Engineer: The target is a bacterial TIGR02646 family protein: MPFETAKSFKKYQTKNWGEIPETIKAPLRQQLYDEQRGVCCYCCKSLGNGNTTIEHLKSRNEYPHKCFDYDNLLLSCRTAKQCDNAKGSQELLLTPLMDECEEEIKLNLAGELESDSKRGSEAIQMLNLNSRKACRHRKDLFTMMSEVFGYDLPYKPPIEIANEYALEILLTCLPDEGQRSELQYIVKKLTK

Our starting design is a 64-residue minibinder: MSRLERRLLEAGDREAAARVIAEELDEQGTLPPEAAAAAVYRIGEQGDEDLARFVSDEVVRYLR

Co-folded model of the target and the binder:
């Protein structure tokens, strides 16, 4: 846990979450943003300059003793009916902190997330990660890549090793870490 | 197909590709990143991974 944020947060452990001043929450959001490389903890879309919420992975209502545990805090987008706004106080069995997320969650060419595991399927459903808008966004990203690189979807997978080198040029031009991270995530999911 | 992309595809080796990059920078003042990326991708599709990596590294160095 980063020294400055942990130190500042400890002063407020005996208070309600709502009483924590913005002077503490804002640096906390920035630290979580940096740790997550600028993307939402659930959908992995670039957070950009959009509204975010400090997500309690174990809910405040069900786990009040974890309210101020840094290891229980993530940064989520505020997209309506998705991610934090869909999850509410429900509990995930496959959480963003688990390495198994990478292996259990797959992406298809329609822009849909899939999982062979029950907990992965429940996470996708609970977080509403396959809304029409979310799937369209992911599909638009890899469709734009296929236009740049001349892919003939569905005939070619989006990425070979040469695409790694070509992708690096495009990533170098993106202005913001979240945009770079989002593109890398999409590429990684499509190559596996 | 842009001029840069065509010239990079025609280069065939590291020394020729480096000359294309240098000439394009001298003549145009910039390297269009989408054209460079498309060229690198196509070089790799032709099987020349070492050249694809070299061109990518040179373009990235300039863009940073």
């Amino acid at each position: 846990m980063p020294f400055e944020t942990a130190k500042s947060f400890k002063k407020y452990q005996t208070k309600n979450w709502g009483e924590i001043p913005e002077t503490i929450k804002a640096p906390l959001r920035q630290q979580l943003y940096d740790e997550q490389r600028g993307v939402c903890c659930y959908c992995c879309k670039s957070l950009g300059n959009g509204n975010t919420t400090i997500e309690h992975l174990k809910s405040r209502n069900e786990y009040p003793h974890k309210c101020f545990d840094y290891d229980n805090l993530l940064l989520s987008c505020r997209t309506a009916k998705q991610c934090d706004n869909a999850k509410g106080s429900q509990e995930l069995l496959l959480t963003p902190l688990m390495d198994e997320c990478e292996e259990e969650i797959k992406l298809n060419l329609a822009g849909e997330l899939e999982s062979d595991s029950k907990r992965g399927s429940e996470a996708i459903q609970m977080l509403n990660l396959n809304s029409r808008k979310a799937c369209r966004h992911r599909k638009d990203l890899f469709t734009m890549m296929s236009e740049v690189f001349g892919y003939d979807l569905p005939y070619k997978p989006p990425i070979e090793i040469a695409n790694e080198y070509a992708l690096e040029i495009l990533l170098t031009c993106l202005p913001d870490e979240g945009q770079r991270s989002e593109l890398q995530y999409i590429v990684k999911k499509l190559t596996k | 197909m842009s001029r840069l992309e065509r010239r990079l595809l025609e280069a065939g080796d590291r020394e020729a590709a480096a000359r294309v990059i240098a000439e394009e920078l001298d003549e145009q003042g910039t390297l269009p990143p989408e054209a460079a990326a498309a060229a690198v991708y196509r070089i790799g599709e032709q099987g020349d991974e070492d050249l694809a990596r070299f061109v990518s590294d040179e373009v990235v160095r300039y863009l940073r």

How does it sit?

Analyst: Binder helices 3 and 4 lie against a mostly helical patch of the target. From helix 3, P33 meets the target's C173, A37 and V40 cover A166 and I169, and Y41 reaches F149 and N163. From helix 4, E49, R53 and S56 gather around the target's Y165, while V59 and V60 rest on I169. The binder's last residue, R64, forms a salt bridge with E168. All structures and outcomes here are computed, with each verdict resting on a prediction model's interface score rather than an assay.

Engineer: What does V60L do?

Analyst: Predicted binding is essentially unchanged. Leucine touches the target's E168 and I169 as valine does, so the site seems to tolerate a larger aliphatic side chain. The binder's A37 loses contact with A166 and R64 loses its salt bridge, at no evident net cost. We keep the starting design.

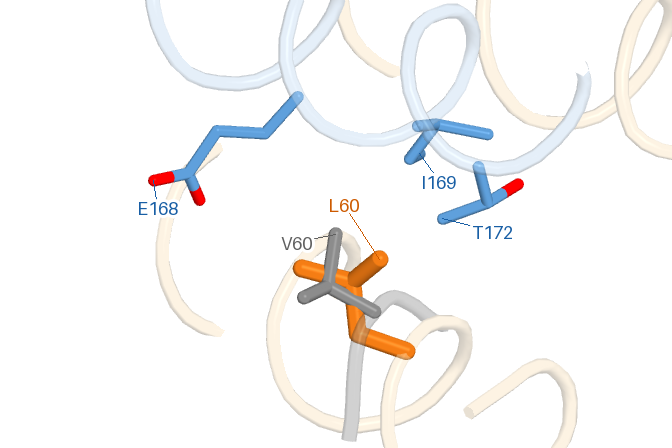
V60L beside target E168, I169 and T172, with the old side chain gray, the new one orange and target residues blue, as in all close-ups. These views use one predicted model apiece and draw its polar contacts as dashes; some don't hold up in repeat predictions, and the text doesn't count them.

Engineer: And L63K, near the end of helix 4?

Analyst: That candidate is far inferior by the score. Leucine only grazes the target's I169, T172 and C173, and with lysine the binder cannot be placed reliably. A charge may be unwelcome beside that largely nonpolar patch, or leucine may support the binder's own fold.

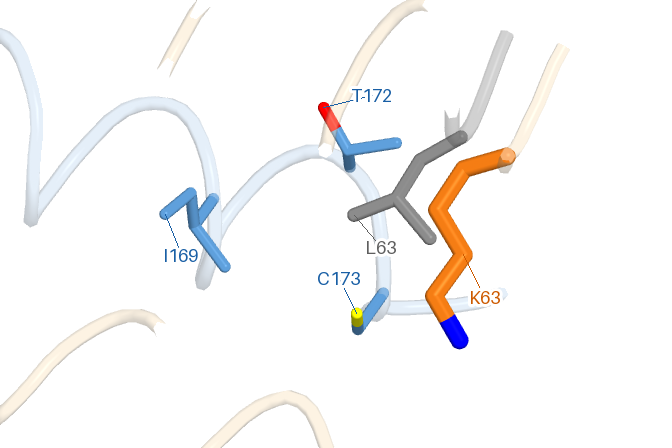
L63K with target I169, T172 and C173.

Engineer: How about E34L, in helix 3?

Analyst: Predicted affinity is higher. Glutamate only brushes the target's V148 and L170, whereas leucine settles against M144. All three are hydrophobic, so they plausibly suit a hydrocarbon side chain better than a carboxylate that prefers water. This becomes the best design so far.

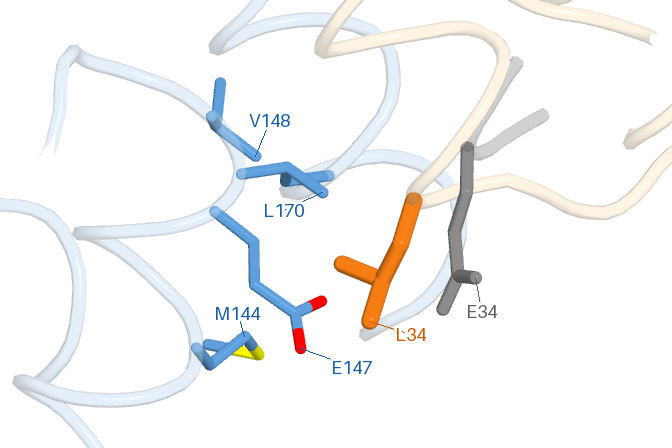
E34L with target M144, E147, V148 and L170.

Engineer: Suppose that leucine then becomes valine, L34V.

Analyst: The two are about level by the score, and leucine stays. Valine gives up the contact with the target's M144 and only skims V148 and L170. That suggests the earlier gain owes more to replacing glutamate with something nonpolar than to reaching M144.

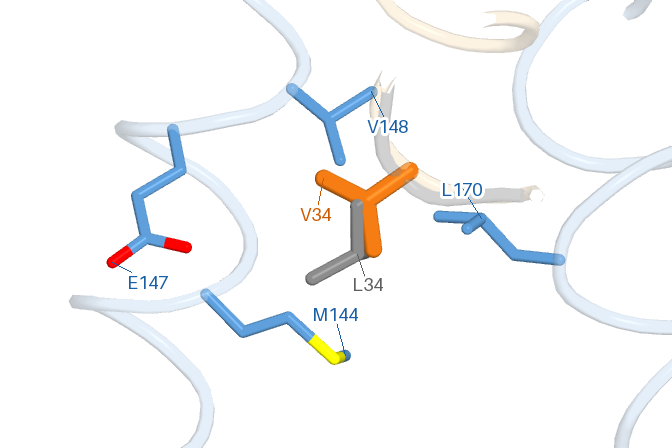
L34V with target M144, E147, V148 and L170.

Engineer: Back in helix 4, what about V60N?

Analyst: Predicted binding is weaker. In the best design so far, valine touches the target's E168, I169 and T172. Asparagine adds a hydrogen bond to T172 but loses E168. That bond apparently does not repay putting a polar amide against I169.

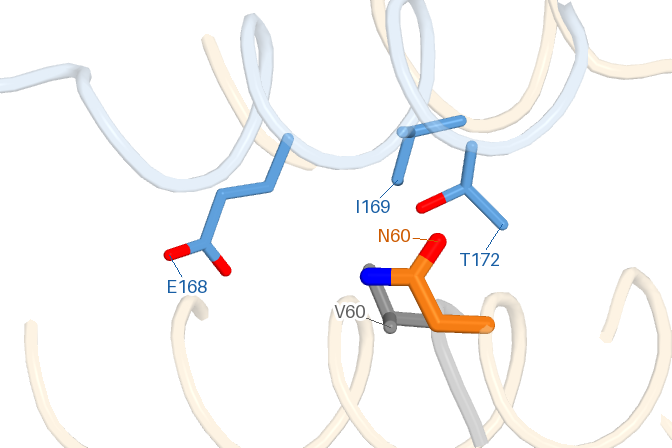
V60N with target E168, I169 and T172.

Engineer: And V60I?

Analyst: It makes no real difference to predicted affinity. Isoleucine meets the same three target residues as valine. Taken with the leucine and asparagine results, this suggests that nonpolar character matters more here than exact shape. Valine remains for now.

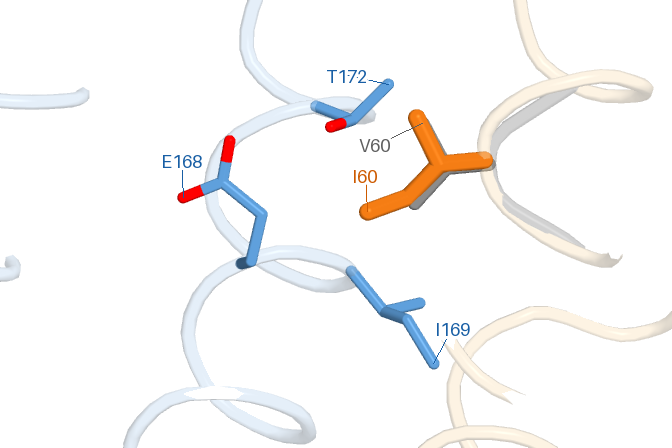
V60I with target E168, I169 and T172.

Engineer: What comes of E45D, in helix 3?

Analyst: The candidate is comparable by the score and is not carried forward. Both acids make only marginal contact with the target's A162, so shortening the side chain changes little. The binder's E49 gains a hydrogen bond to Y165 without a noticeable benefit.

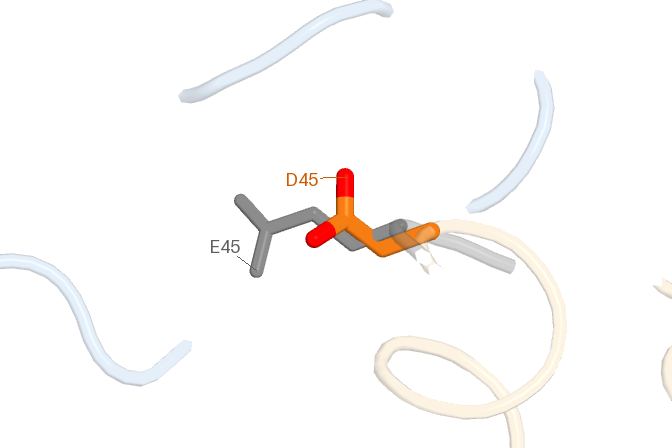
E45D, with no target residue close enough to be drawn.

Engineer: What if E5L and V60I go in together?

Analyst: Predicted affinity is lower. I60 keeps valine's contacts, and V60I alone is neutral, so suspicion falls on E5L. Position 5 is in binder helix 1 and has no consistent target contact with either side chain, so the contacts do not explain the loss.

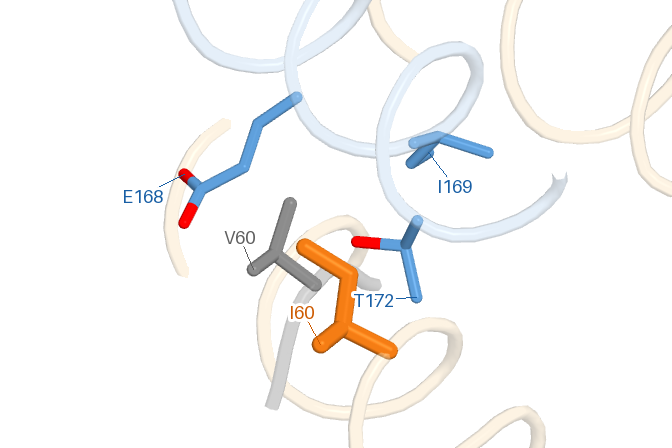
V60I, one of the two mutations, with target E168, I169 and T172.

Engineer: How does V59L fare alongside R64P?

Analyst: Predicted binding is much weaker. Beforehand, V59 leans on the target's I169 and R64 pairs with E168; afterwards, the binder's placement is uncertain. Leucine could crowd the interface, and proline cannot form that salt bridge, but the two effects cannot be separated.

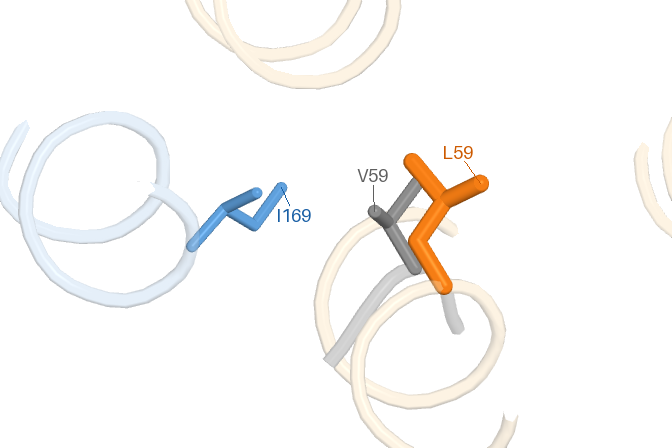
V59L with target I169.

Engineer: What happens with A52Q, in helix 4?

Analyst: It is inferior by the score. Alanine sits just at the edge of the target's Y165, and the glutamine candidate has no dependable binding pose. There may be too little room for a longer polar side chain, though that is an inference.

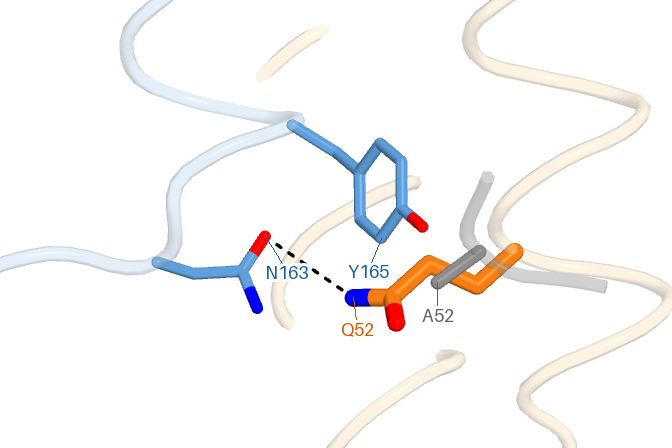
A52Q with target N163 and Y165.

Engineer: And P33H combined with R64Y?

Analyst: The pair lowers predicted affinity. Histidine keeps proline's contact with the target's C173, while tyrosine trades the E168 salt bridge for contact with T172. Losing the charge pair could matter, although V60L loses it without harm. Replacing proline at the start of helix 3 could matter too, so neither mutation can be singled out.

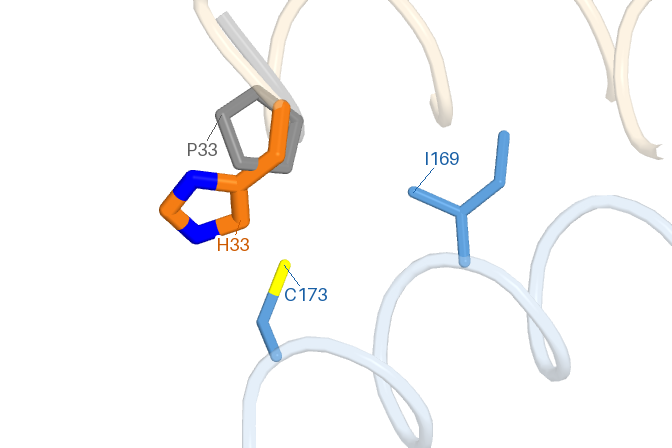
P33H with target I169 and C173.

Engineer: Next is A37E with A38V, both in helix 3.

Analyst: This candidate is greatly inferior by the score, and its position on the target is unresolved. A37 normally nestles against the target's I169 and L170, where glutamate would bring bulk and charge to a hydrophobic surface. A38 lightly touches E147 and V148, and valine might crowd them. Either or both could be responsible.

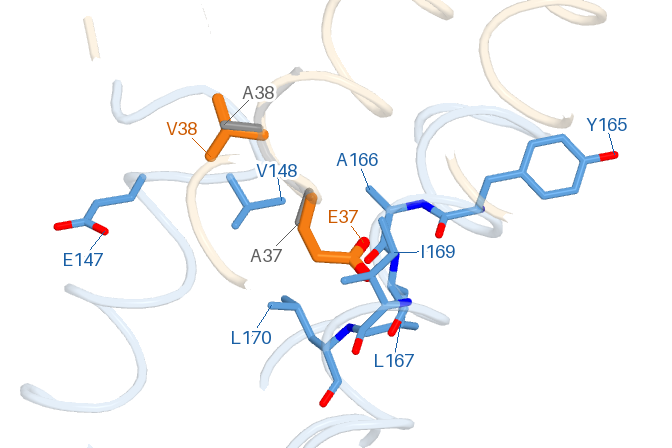
A37E and A38V laid onto the earlier design's pose, with target E147, V148, Y165, A166, L167, I169 and L170.

Engineer: What about R53T, in helix 4?

Analyst: Predicted affinity is far lower. Arginine lies against the ring of the target's Y165, and with threonine no trustworthy arrangement emerges. A short, branched side chain probably cannot cover the ring as arginine does, and it is also less favorable in a helix.

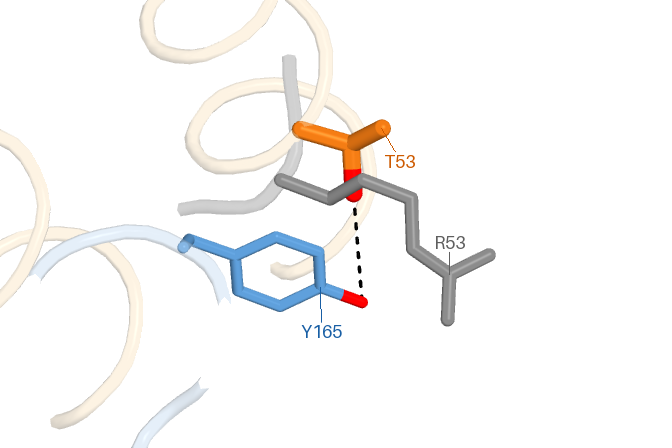
R53T with target Y165.

Engineer: What do Y41Q and V60I do together?

Analyst: Predicted binding is much stronger. Tyrosine rests against the target's F149 and N163. Glutamine keeps the F149 contact and hydrogen-bonds to the backbone of I161 and N163, in a target loop. Two more hydrogen bonds appear, from binder R42 to the V148 backbone and from binder E49 to N163.

I60 has valine's contacts, and V60I alone is neutral, so Y41Q probably drives the gain. Loops often leave backbone groups free, and glutamine's amide can both donate and accept hydrogen bonds. Both mutations join L34 in the best design so far.

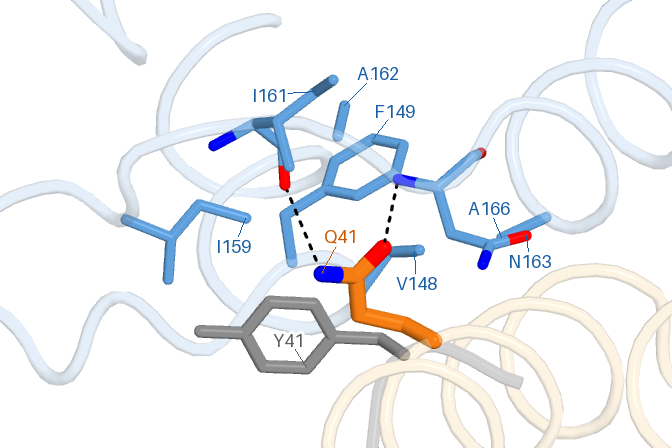
Y41Q with target V148, F149, I159, I161, A162, N163 and A166.

Engineer: From there, how about A38D with V40E?

Analyst: Predicted affinity drops sharply, and the binder has no well-defined placement. V40 ordinarily fits against the target's Y165, A166 and I169, while A38 just brushes V148. Two acids facing this mostly nonpolar surface would likely be costly to bury, but their separate shares are unknown.

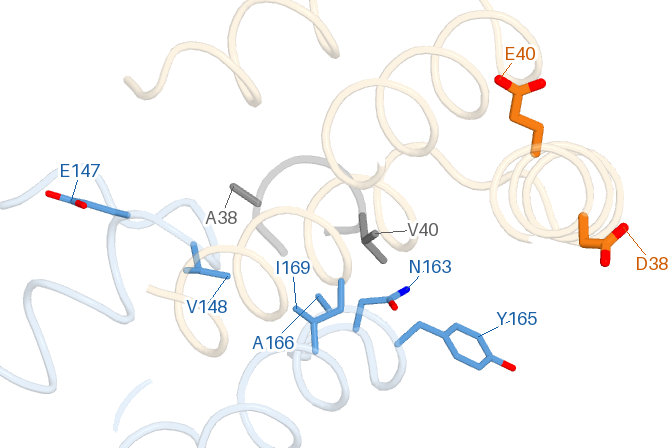
V40E and A38D laid onto the earlier design's pose, with target E147, V148, N163, Y165, A166 and I169.

Engineer: And Q41L?

Analyst: By the score, it is far inferior. Leucine touches the target's F149, A162 and N163, but its side chain cannot make glutamine's hydrogen bonds to the backbone. The new bonds from binder R42 and E49 vanish too, as does L34's contact with M144. Since tyrosine also trails glutamine, the site seems to need a well-placed amide more than hydrophobic bulk.

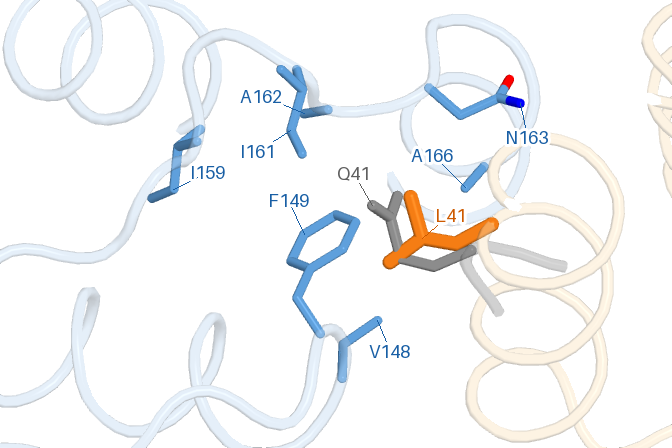
Q41L with target V148, F149, I159, I161, A162, N163 and A166.

Engineer: Which design is best overall?

Analyst: The one carrying E34L, Y41Q and V60I, which is far superior to the start by the score and has a confidently predicted interface: MSRLERRLLEAGDREAAARVIAEELDEQGTLPPLAAAAAVQRIGEQGDEDLARFVSDEVIRYLR

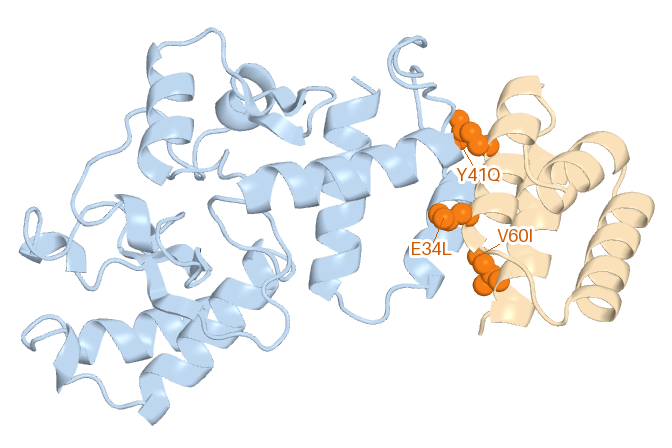
The whole final complex, with the target pale blue, the binder pale orange and side chains that differ from the start as orange spheres.

Engineer: So what does this target want from a binder?

Analyst: The predictions favor nonpolar cover over the target's Y165, A166, I169 and L170, supplied by binder A37, V40, V59 and an aliphatic residue at 60. They also favor leucine or valine at 34, near the target's V148, and a long arginine at 53 against Y165, whose backbone takes a hydrogen bond from binder S56. The largest gain comes with glutamine at 41 bonding to the target's I161 and N163 backbone, accompanied by hydrogen bonds from binder R42 and E49.

They disfavor a purely hydrophobic leucine at 41, asparagine at 60, threonine at 53 and, judging only from paired mutations, acids at 37, 38 and 40. Light contact does not make a position free to change, either: the predictions favor keeping A52 small and L63 nonpolar.